The binder covered a mostly helical surface of the abortive infection protein-like C-terminal domain-containing protein from Micrococcales. This surface combined a patch of leucine and histidine side chains with several exposed charges.

Target sequence: MGNRCVGVLEALSAHVYDPAVHCPPGATVPPVDRTDIRIGAYIDQRLPGKSNEELRGLTKKASALSHKMKHSPKADRTTTGITADAVILLANILRRLEDG

Starting nanobody (VHH) sequence: DVQLVESGGGSVQAGGSLRLSCAASGRGFRNARFAWFRQAPGKEREFVVAIMRSRKVYSYADSVKGRFTISVDNAKDTVYLQMNSLKPEDTAVYYCAANKRAPMNRKRRRYWGLGTQVTVSS

Computed backbone of the complex, before any changes:
Amino acid sequence: MGNRCVGVLEALSAHVYDPAVHCPPGATVPPVDRTDIRIGAYIDQRLPGKSNEELRGLTKKASALSHKMKHSPKADRTTTGITADAVILLANILRRLEDG
Amino acid sequence: DVQLVESGGGSVQAGGSLRLSCAASGRGFRNARFAWFRQAPGKEREFVVAIMRSRKVYSYADSVKGRFTISVDNAKDTVYLQMNSLKPEDTAVYYCAANKRAPMNRKRRRYWGLGTQVTVSS
Repeated sequence: MGNRCVGVLEALSAHVYDPAVHCPPGATVPPVDRTDIRIGAYIDQRLPGKSNEELRGLTKKASALSHKMKHSPKADRTTTGITADAVILLANILRRLEDG
Repeated sequence: DVQLVESGGGSVQAGGSLRLSCAASGRGFRNARFAWFRQAPGKEREFVVAIMRSRKVYSYADSVKGRFTISVDNAKDTVYLQMNSLKPEDTAVYYCAANKRAPMNRKRRRYWGLGTQVTVSS
């Protein structure tokens, strides 16, 4: 996963997350490196309701796995590869949601 | 290089209606997302509603759902907010905002209007 995945996640987060929209009044803006929280807040607002439950869940889990794995130097080759695929999936989902 | 100019604010009795307009100038607004925010005296600015580039509604704040409707006239680069069944708690300065499209590896820039006052009396 390395530093390349960290940079991609932070760039995706910075692109989709907007504190004025996704951070409730009076709440603390999540730190830049908490990309899981930032992307999750975007997804909660962009994909509301039961009809979006599966897509919202998939996207949040891809984001969470990617975030968790950036600090996991002992991950084996299979898990590392799956996590990289999850980052690619996340990026494509976010791009398509922005286009929609 | 983007300017947003709101209009249509004013005073109205509770239960009344107002329509706000936001005229946009600058390149790329047909591909932009638009939003309305509001700020009541002594409160933080709060999200009201946003519309996607596809012109589907992104989300409404719970406090306005069913009463407010956002729309866009792409030919005139103008965003509207139809506000029905107005309540005194809707009193605020209303701001139009826009985000232009940007590559996924870059942060989107936000542009704000100067705001228009809406006052709803009992």

Residues were numbered sequentially along each chain, without an antibody numbering scheme. All structures and binding effects were computed, and none was measured.

Initially, the nanobody's CDR3 lay against target Leu12, Ala14, His15, Leu94 and Arg95 and formed salt bridges with Asp18, Glu98 and Asp99. CDR2 met target His22, Gln45, Arg46 and the C-terminus, while the framework covered Ala20 and Val21. Each step mutated the parent sequence, the best design up to that point, and was compared with it.

Arg106→Lys + Arg108→Lys, both in CDR3, was predicted to improve binding. Position 106 still hydrogen-bonded through its backbone to target His15. Lys108, like the arginine, packed against His15, hydrogen-bonded to its backbone and formed a salt bridge with target Glu98. Lysine thus supplied the same charge pairing, but the unchanged contacts did not explain the gain. This variant became the parent sequence.

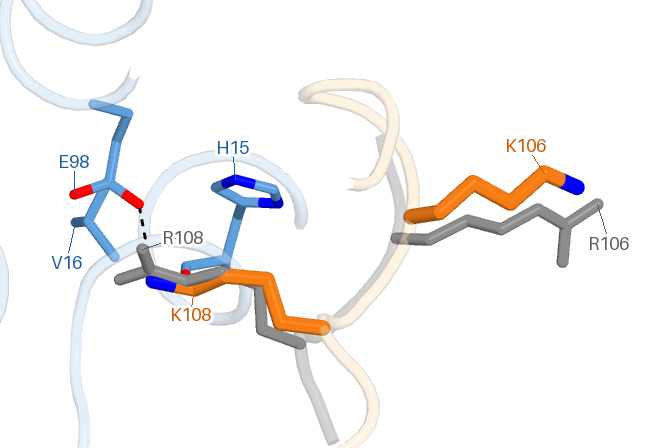
Arg106→Lys + Arg108→Lys near target His15, Val16 and Glu98, with old side chains in gray, new ones in orange and target residues in blue. In every panel, a dashed line is a polar contact in that particular model; the text follows the consensus of the predictions, so the two can differ.

Arg53→Asn + Lys107→Tyr ranked far worse, and the complex could not be modelled with confidence. In the parent sequence, Arg53 of CDR2 hydrogen-bonded to the backbone of target Glu98, and Lys107 of CDR3 rested on target Ala14. Asparagine may have been too short to reach, or the tyrosine ring hard to accommodate.

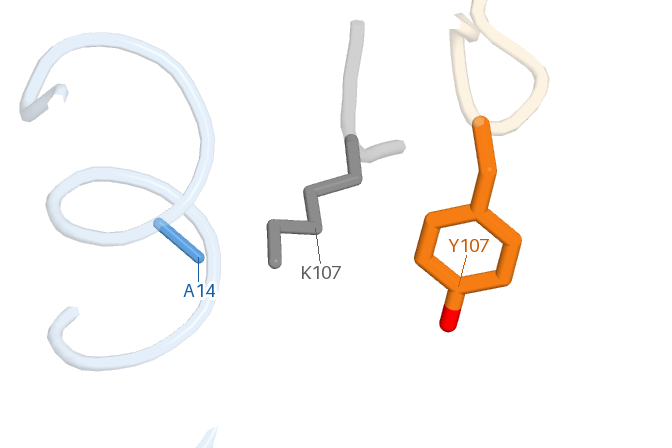
Lys107→Tyr beside target Ala14, superimposed on the parent pose.

With Met104→Arg + Asn105→Asp in CDR3, predicted affinity was far lower and no reliable pose emerged. Met104 had nestled among target Leu12, His15, Leu94, Arg95 and Glu98, whereas Asn105 only grazed target Ala11. Placing a charge against the leucines and near Arg95 was a plausible cost, although the aspartate could have contributed.

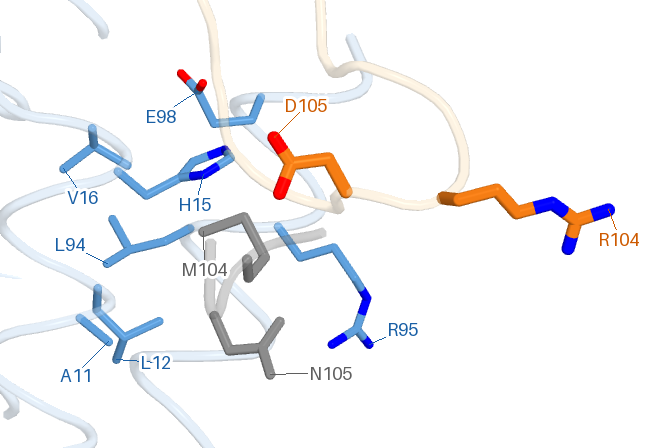
Met104→Arg + Asn105→Asp near target Ala11, Leu12, His15, Leu94 and Arg95, overlaid on the parent pose.

Tyr58→Trp + Met104→Glu was predicted to impair binding severely, leaving the binder's placement uncertain. Tyr58 in CDR2 had hydrogen-bonded to target His22 and packed against Tyr42 and Arg46. Tryptophan was bulkier and lacked the hydroxyl, while glutamate brought a charge to the largely nonpolar site of Met104. Either could have disrupted the interface.

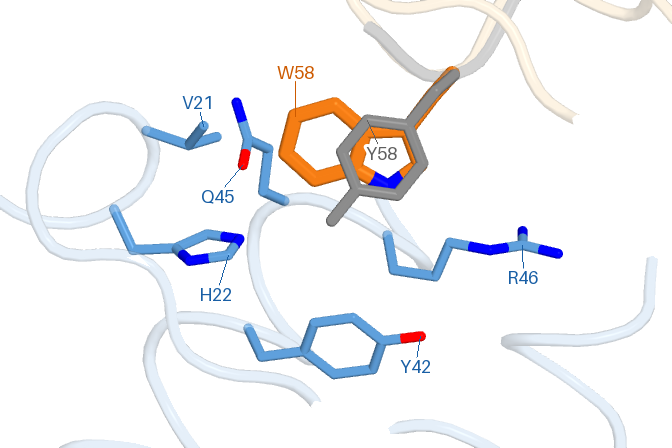
Tyr58→Trp among target His22, Tyr42, Gln45 and Arg46, placed on the parent pose.

Arg33→Glu + Met104→Val also ranked far worse, without a dependable pose. Arg33 in CDR1 had formed a salt bridge with target Glu98, so the charge reversal could have turned attraction into repulsion. Valine remained hydrophobic, but its short, branched side chain probably could not span the patch that methionine had covered.

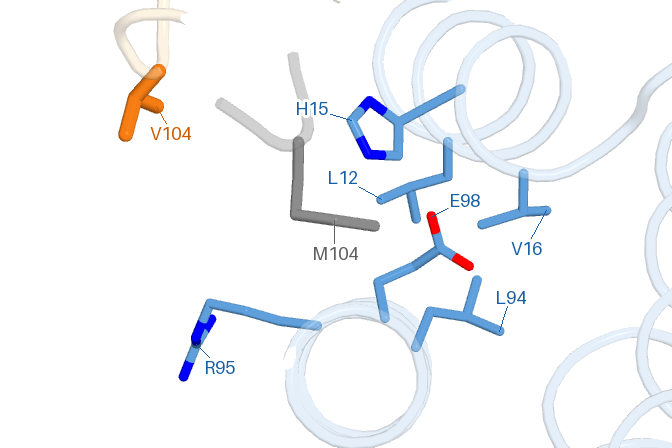
Met104→Val facing target Leu12, His15, Leu94 and Arg95, superimposed on the parent pose.

For Ser54→Phe + Met104→Leu, predicted affinity was lower. Leu104 still packed against target Leu12, His15 and Arg95 but no longer reached Leu94 or Glu98, suggesting that it only partly replaced the longer, more flexible methionine. In CDR2, Phe54 gave up the serine's hydrogen bond to the backbone of target Gly100 and found no stable contact. Framework Phe37 also lost its packing against target Val21.

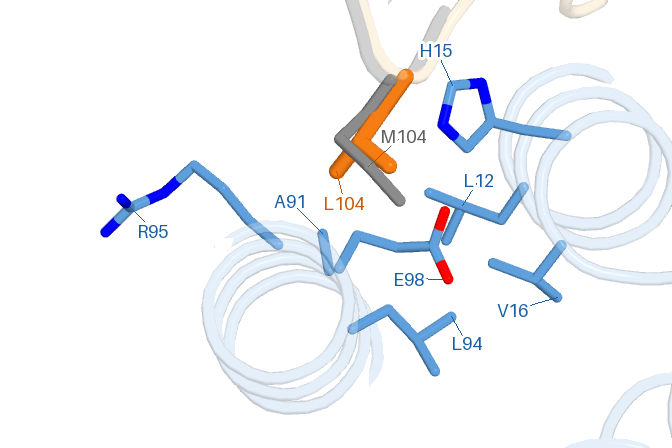
Met104→Leu with target Leu12, His15, Leu94, Arg95 and Glu98.

Met52→Trp + Met104→His was predicted to impair binding greatly, and no credible complex was obtained. Met52 in CDR2 had lain against target Gly100, where tryptophan may have been too large. At 104, a rigid, polar imidazole may have fitted poorly against the target's leucines.

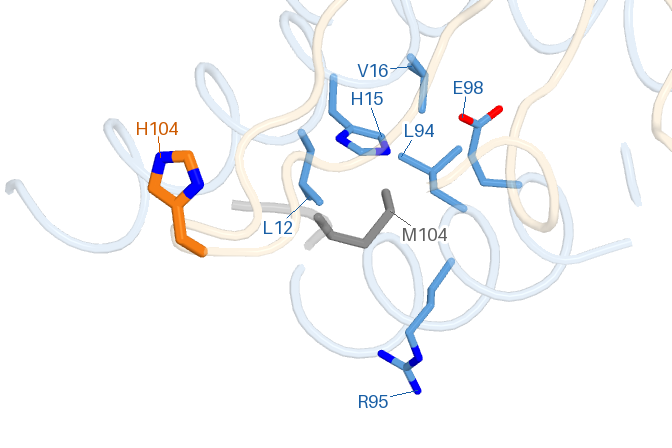
Met104→His near target Leu12, His15, Leu94 and Arg95, overlaid on the parent pose.

Arg33→Ser + Met104→Gly ranked far worse and gave no trustworthy pose. Serine could not maintain the salt bridge to target Glu98, and glycine offered no side chain to pack around target Leu12 and Leu94. Glycine may also have loosened CDR3, but these effects could not be separated.

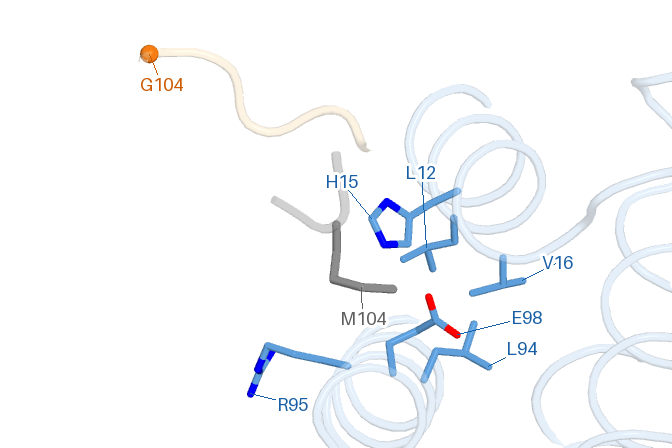
Met104→Gly opposite target Leu12, His15, Leu94 and Arg95, placed on the parent pose.

Predicted affinity was far lower after Met104→Lys + Lys106→Tyr, and the binding mode was unresolved. Lysine resembled methionine in reach but ended in a charge, suggesting that length alone did not satisfy the target's leucine patch. Lys106 had bonded to target His15 through its backbone, which tyrosine could in principle also do.

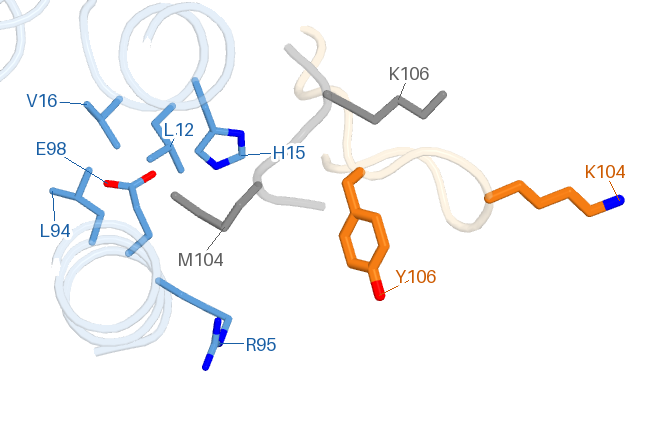
Met104→Lys + Lys106→Tyr near target Leu12, His15, Leu94 and Arg95, superimposed on the parent pose.

Ser54→Asn + Pro103→Arg was predicted to impair binding sharply, with no convincing placement of the nanobody. Ser54 had hydrogen-bonded to the backbone of target Gly100, and the backbone of Pro103 to target His15. The proline ring may have held CDR3 in a shape that presented both this bond and the neighbouring Met104.

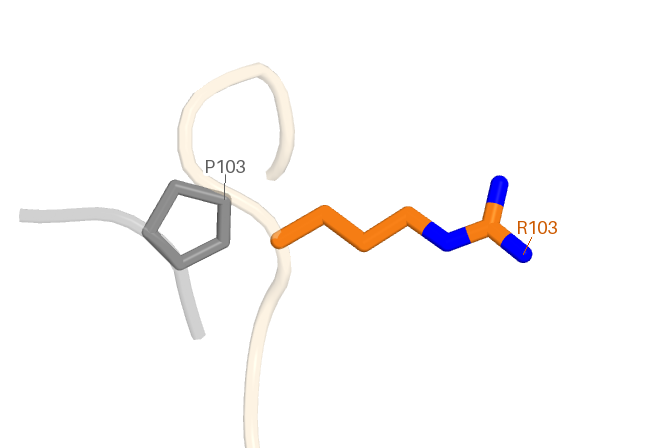
Pro103→Arg overlaid on the parent pose, with no target residue close enough to be drawn.

Asn105→Trp + Lys107→Ile ranked worse. Despite its size, Trp105 merely brushed target Ala11, as asparagine had. Ile107 preserved the packing against target Ala14, and binder Met52 gained a contact with target Arg46. These contacts did not account for the decline, though the tryptophan apparently added hydrophobic surface that the target did little to cover.

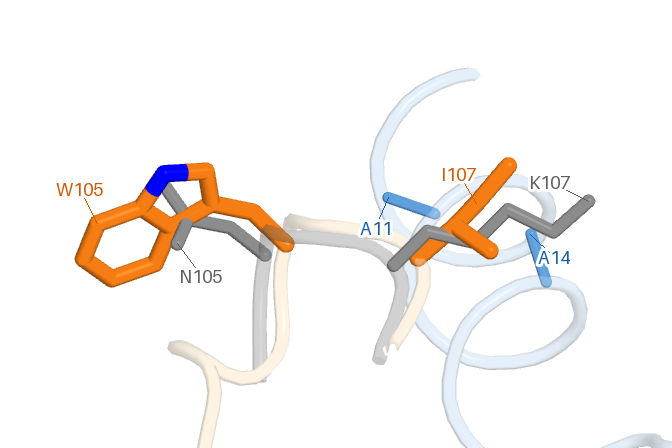
Asn105→Trp + Lys107→Ile beside target Ala11 and Ala14.

With Met104→His + Lys106→Gln, predicted affinity was far lower and the pose unreliable. The backbone bond from position 106 to target His15 should not have required lysine. Histidine at 104 had now appeared in two such variants with different partners, making lost methionine packing the likelier cause.

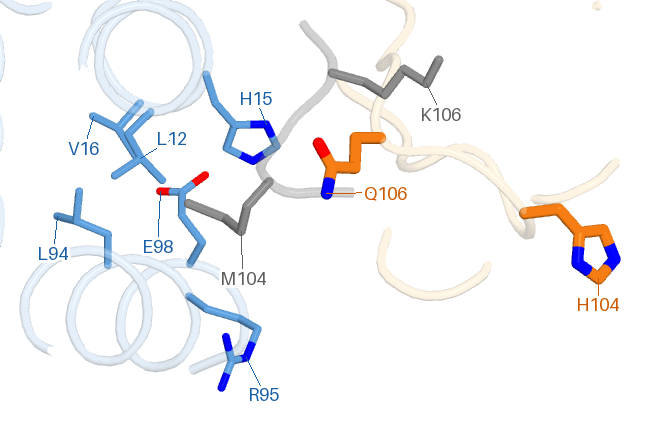
Met104→His + Lys106→Gln near target Leu12, His15, Leu94 and Arg95, placed on the parent pose.

Arg101→Thr + Lys108→Glu in CDR3 ranked far worse, and no well-defined complex resulted. Arg101 had paired with target Asp99, while Lys108 had paired with Glu98 and engaged His15. Removing one positive charge and reversing the other probably left the loop poorly matched to this acidic stretch.

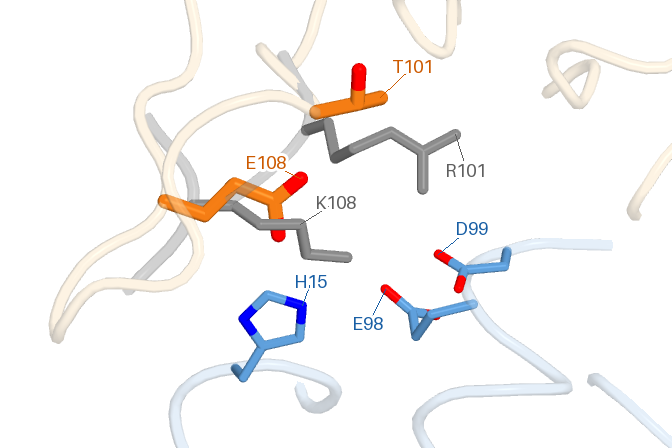
Arg101→Thr + Lys108→Glu near target His15, Glu98 and Asp99, superimposed on the parent pose.

Met52→Phe + Ser59→Thr in CDR2 was predicted to improve binding. Whereas Met52 had touched only target Gly100, Phe52 packed against Arg46, Asp99 and Gly100. Thr59 still lay against target Gln45 but lacked the serine's hydrogen bond to it. Binder Ser54 also lost its bond to Gly100, and binder Phe37 its contact with Val21. Broader packing by the flat ring may have outweighed these losses, although neither mutation was tested alone. Both entered the parent sequence.

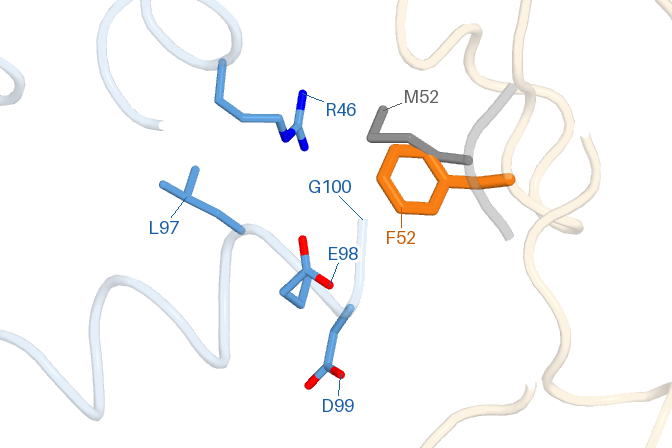
Met52→Phe among target Arg46, Asp99 and Gly100.

Ser54→Thr + Arg101→Thr ranked far worse. Neither serine nor threonine at 54 made a persistent target contact in this background. The short, neutral Thr101 lost the salt bridge to target Asp99 without replacing it, and binder Tyr58 no longer packed against target Gln45. The missing charge pair was the most direct explanation, consistent with the earlier variant containing Thr101.

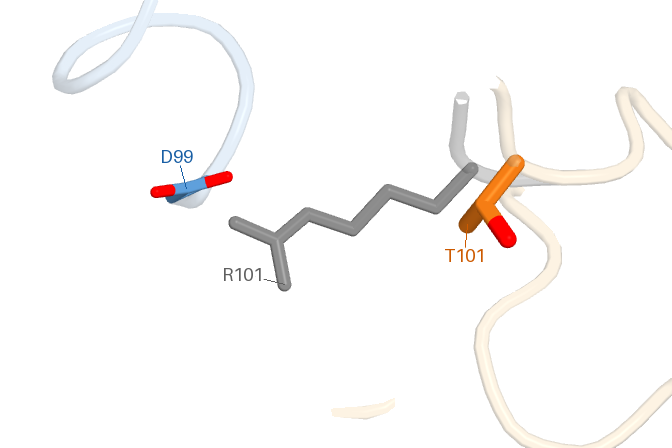
Arg101→Thr opposite target Asp99.

Predicted affinity was higher with Lys106→Gln + Lys107→Leu in CDR3. Gln106 retained the backbone hydrogen bond to target His15, and Leu107 the packing against target Ala14. Leucine may have suited the alanine's methyl group, but the contacts were unchanged and isoleucine had brought no gain when paired with Trp105, so the cause remained uncertain. The tolerance of Gln106 further implicated His104 in their earlier pairing. Both mutations were carried forward.

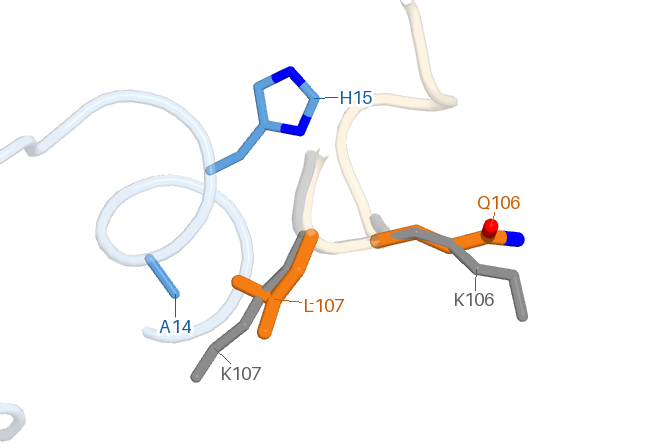
Lys106→Gln + Lys107→Leu beside target Ala14 and His15.

Thr59→Val + Arg110→Tyr was predicted to impair binding heavily, and the complex could not be placed with confidence. Valine kept roughly the shape of Thr59, which had packed against target Gln45, but lacked its hydroxyl. Tyrosine could not reproduce the salt bridge between CDR3 Arg110 and target Asp18, probably the larger loss.

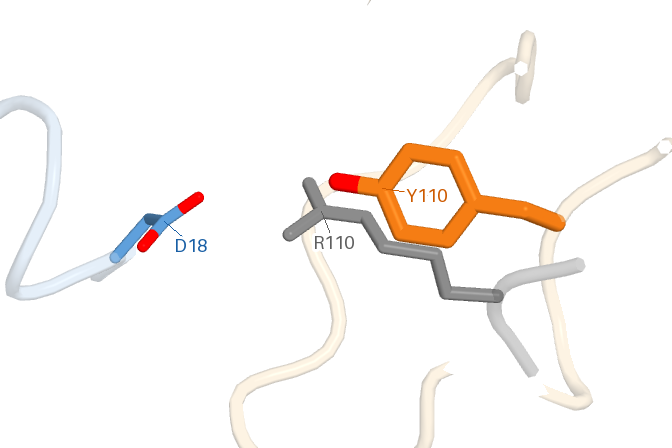
Arg110→Tyr near target Asp18, overlaid on the parent pose.

The best design overall carried Met52→Phe + Ser59→Thr + Lys107→Leu + Arg108→Lys + Arg106→Gln, the last reached by way of lysine. It ranked far better than the starting nanobody, and its interface was predicted with confidence.

Final sequence: DVQLVESGGGSVQAGGSLRLSCAASGRGFRNARFAWFRQAPGKEREFVVAIFRSRKVYTYADSVKGRFTISVDNAKDTVYLQMNSLKPEDTAVYYCAANKRAPMNQLKRRYWGLGTQVTVSS

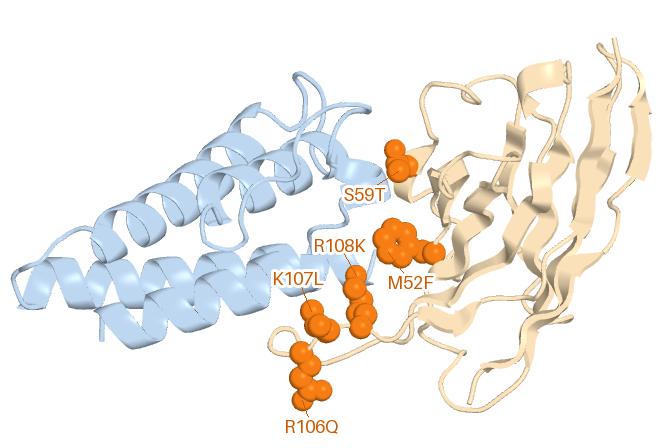
The whole final complex, with the target in pale blue, the binder in pale orange and side chains that differ from the start as orange spheres.

Taken together, the predictions favored a long, flexible, nonpolar side chain at binder position 104, against target Leu12, His15, Leu94 and Arg95. Every variant lacking this methionine ranked lower, with only the leucine variant retaining a confident pose, although each carried a second mutation. They also favored positive charges facing the target's acidic residues: Arg33 and Lys108 for Glu98, Arg101 for Asp99, and Arg110 for Asp18. Target His15 was held by backbone hydrogen bonds from Pro103 and from position 106, which accepted arginine, lysine or glutamine, while Leu107 covered target Ala14.

In CDR2, the favored design placed Phe52 against target Arg46, Asp99 and Gly100, Tyr58 against Gln45 and Arg46, and Thr59 against Gln45. Framework Phe37 and Phe47 provided nonpolar cover over target Ala20 and Val21. Binder Lys56 remained near the like charge of target Arg46 and was never varied. Within the limits of paired mutations, the predictions argued against charged, polar or short residues at 104, removal or reversal of the salt-bridging charges, replacement of Pro103, and tryptophan at 52, 58 or 105.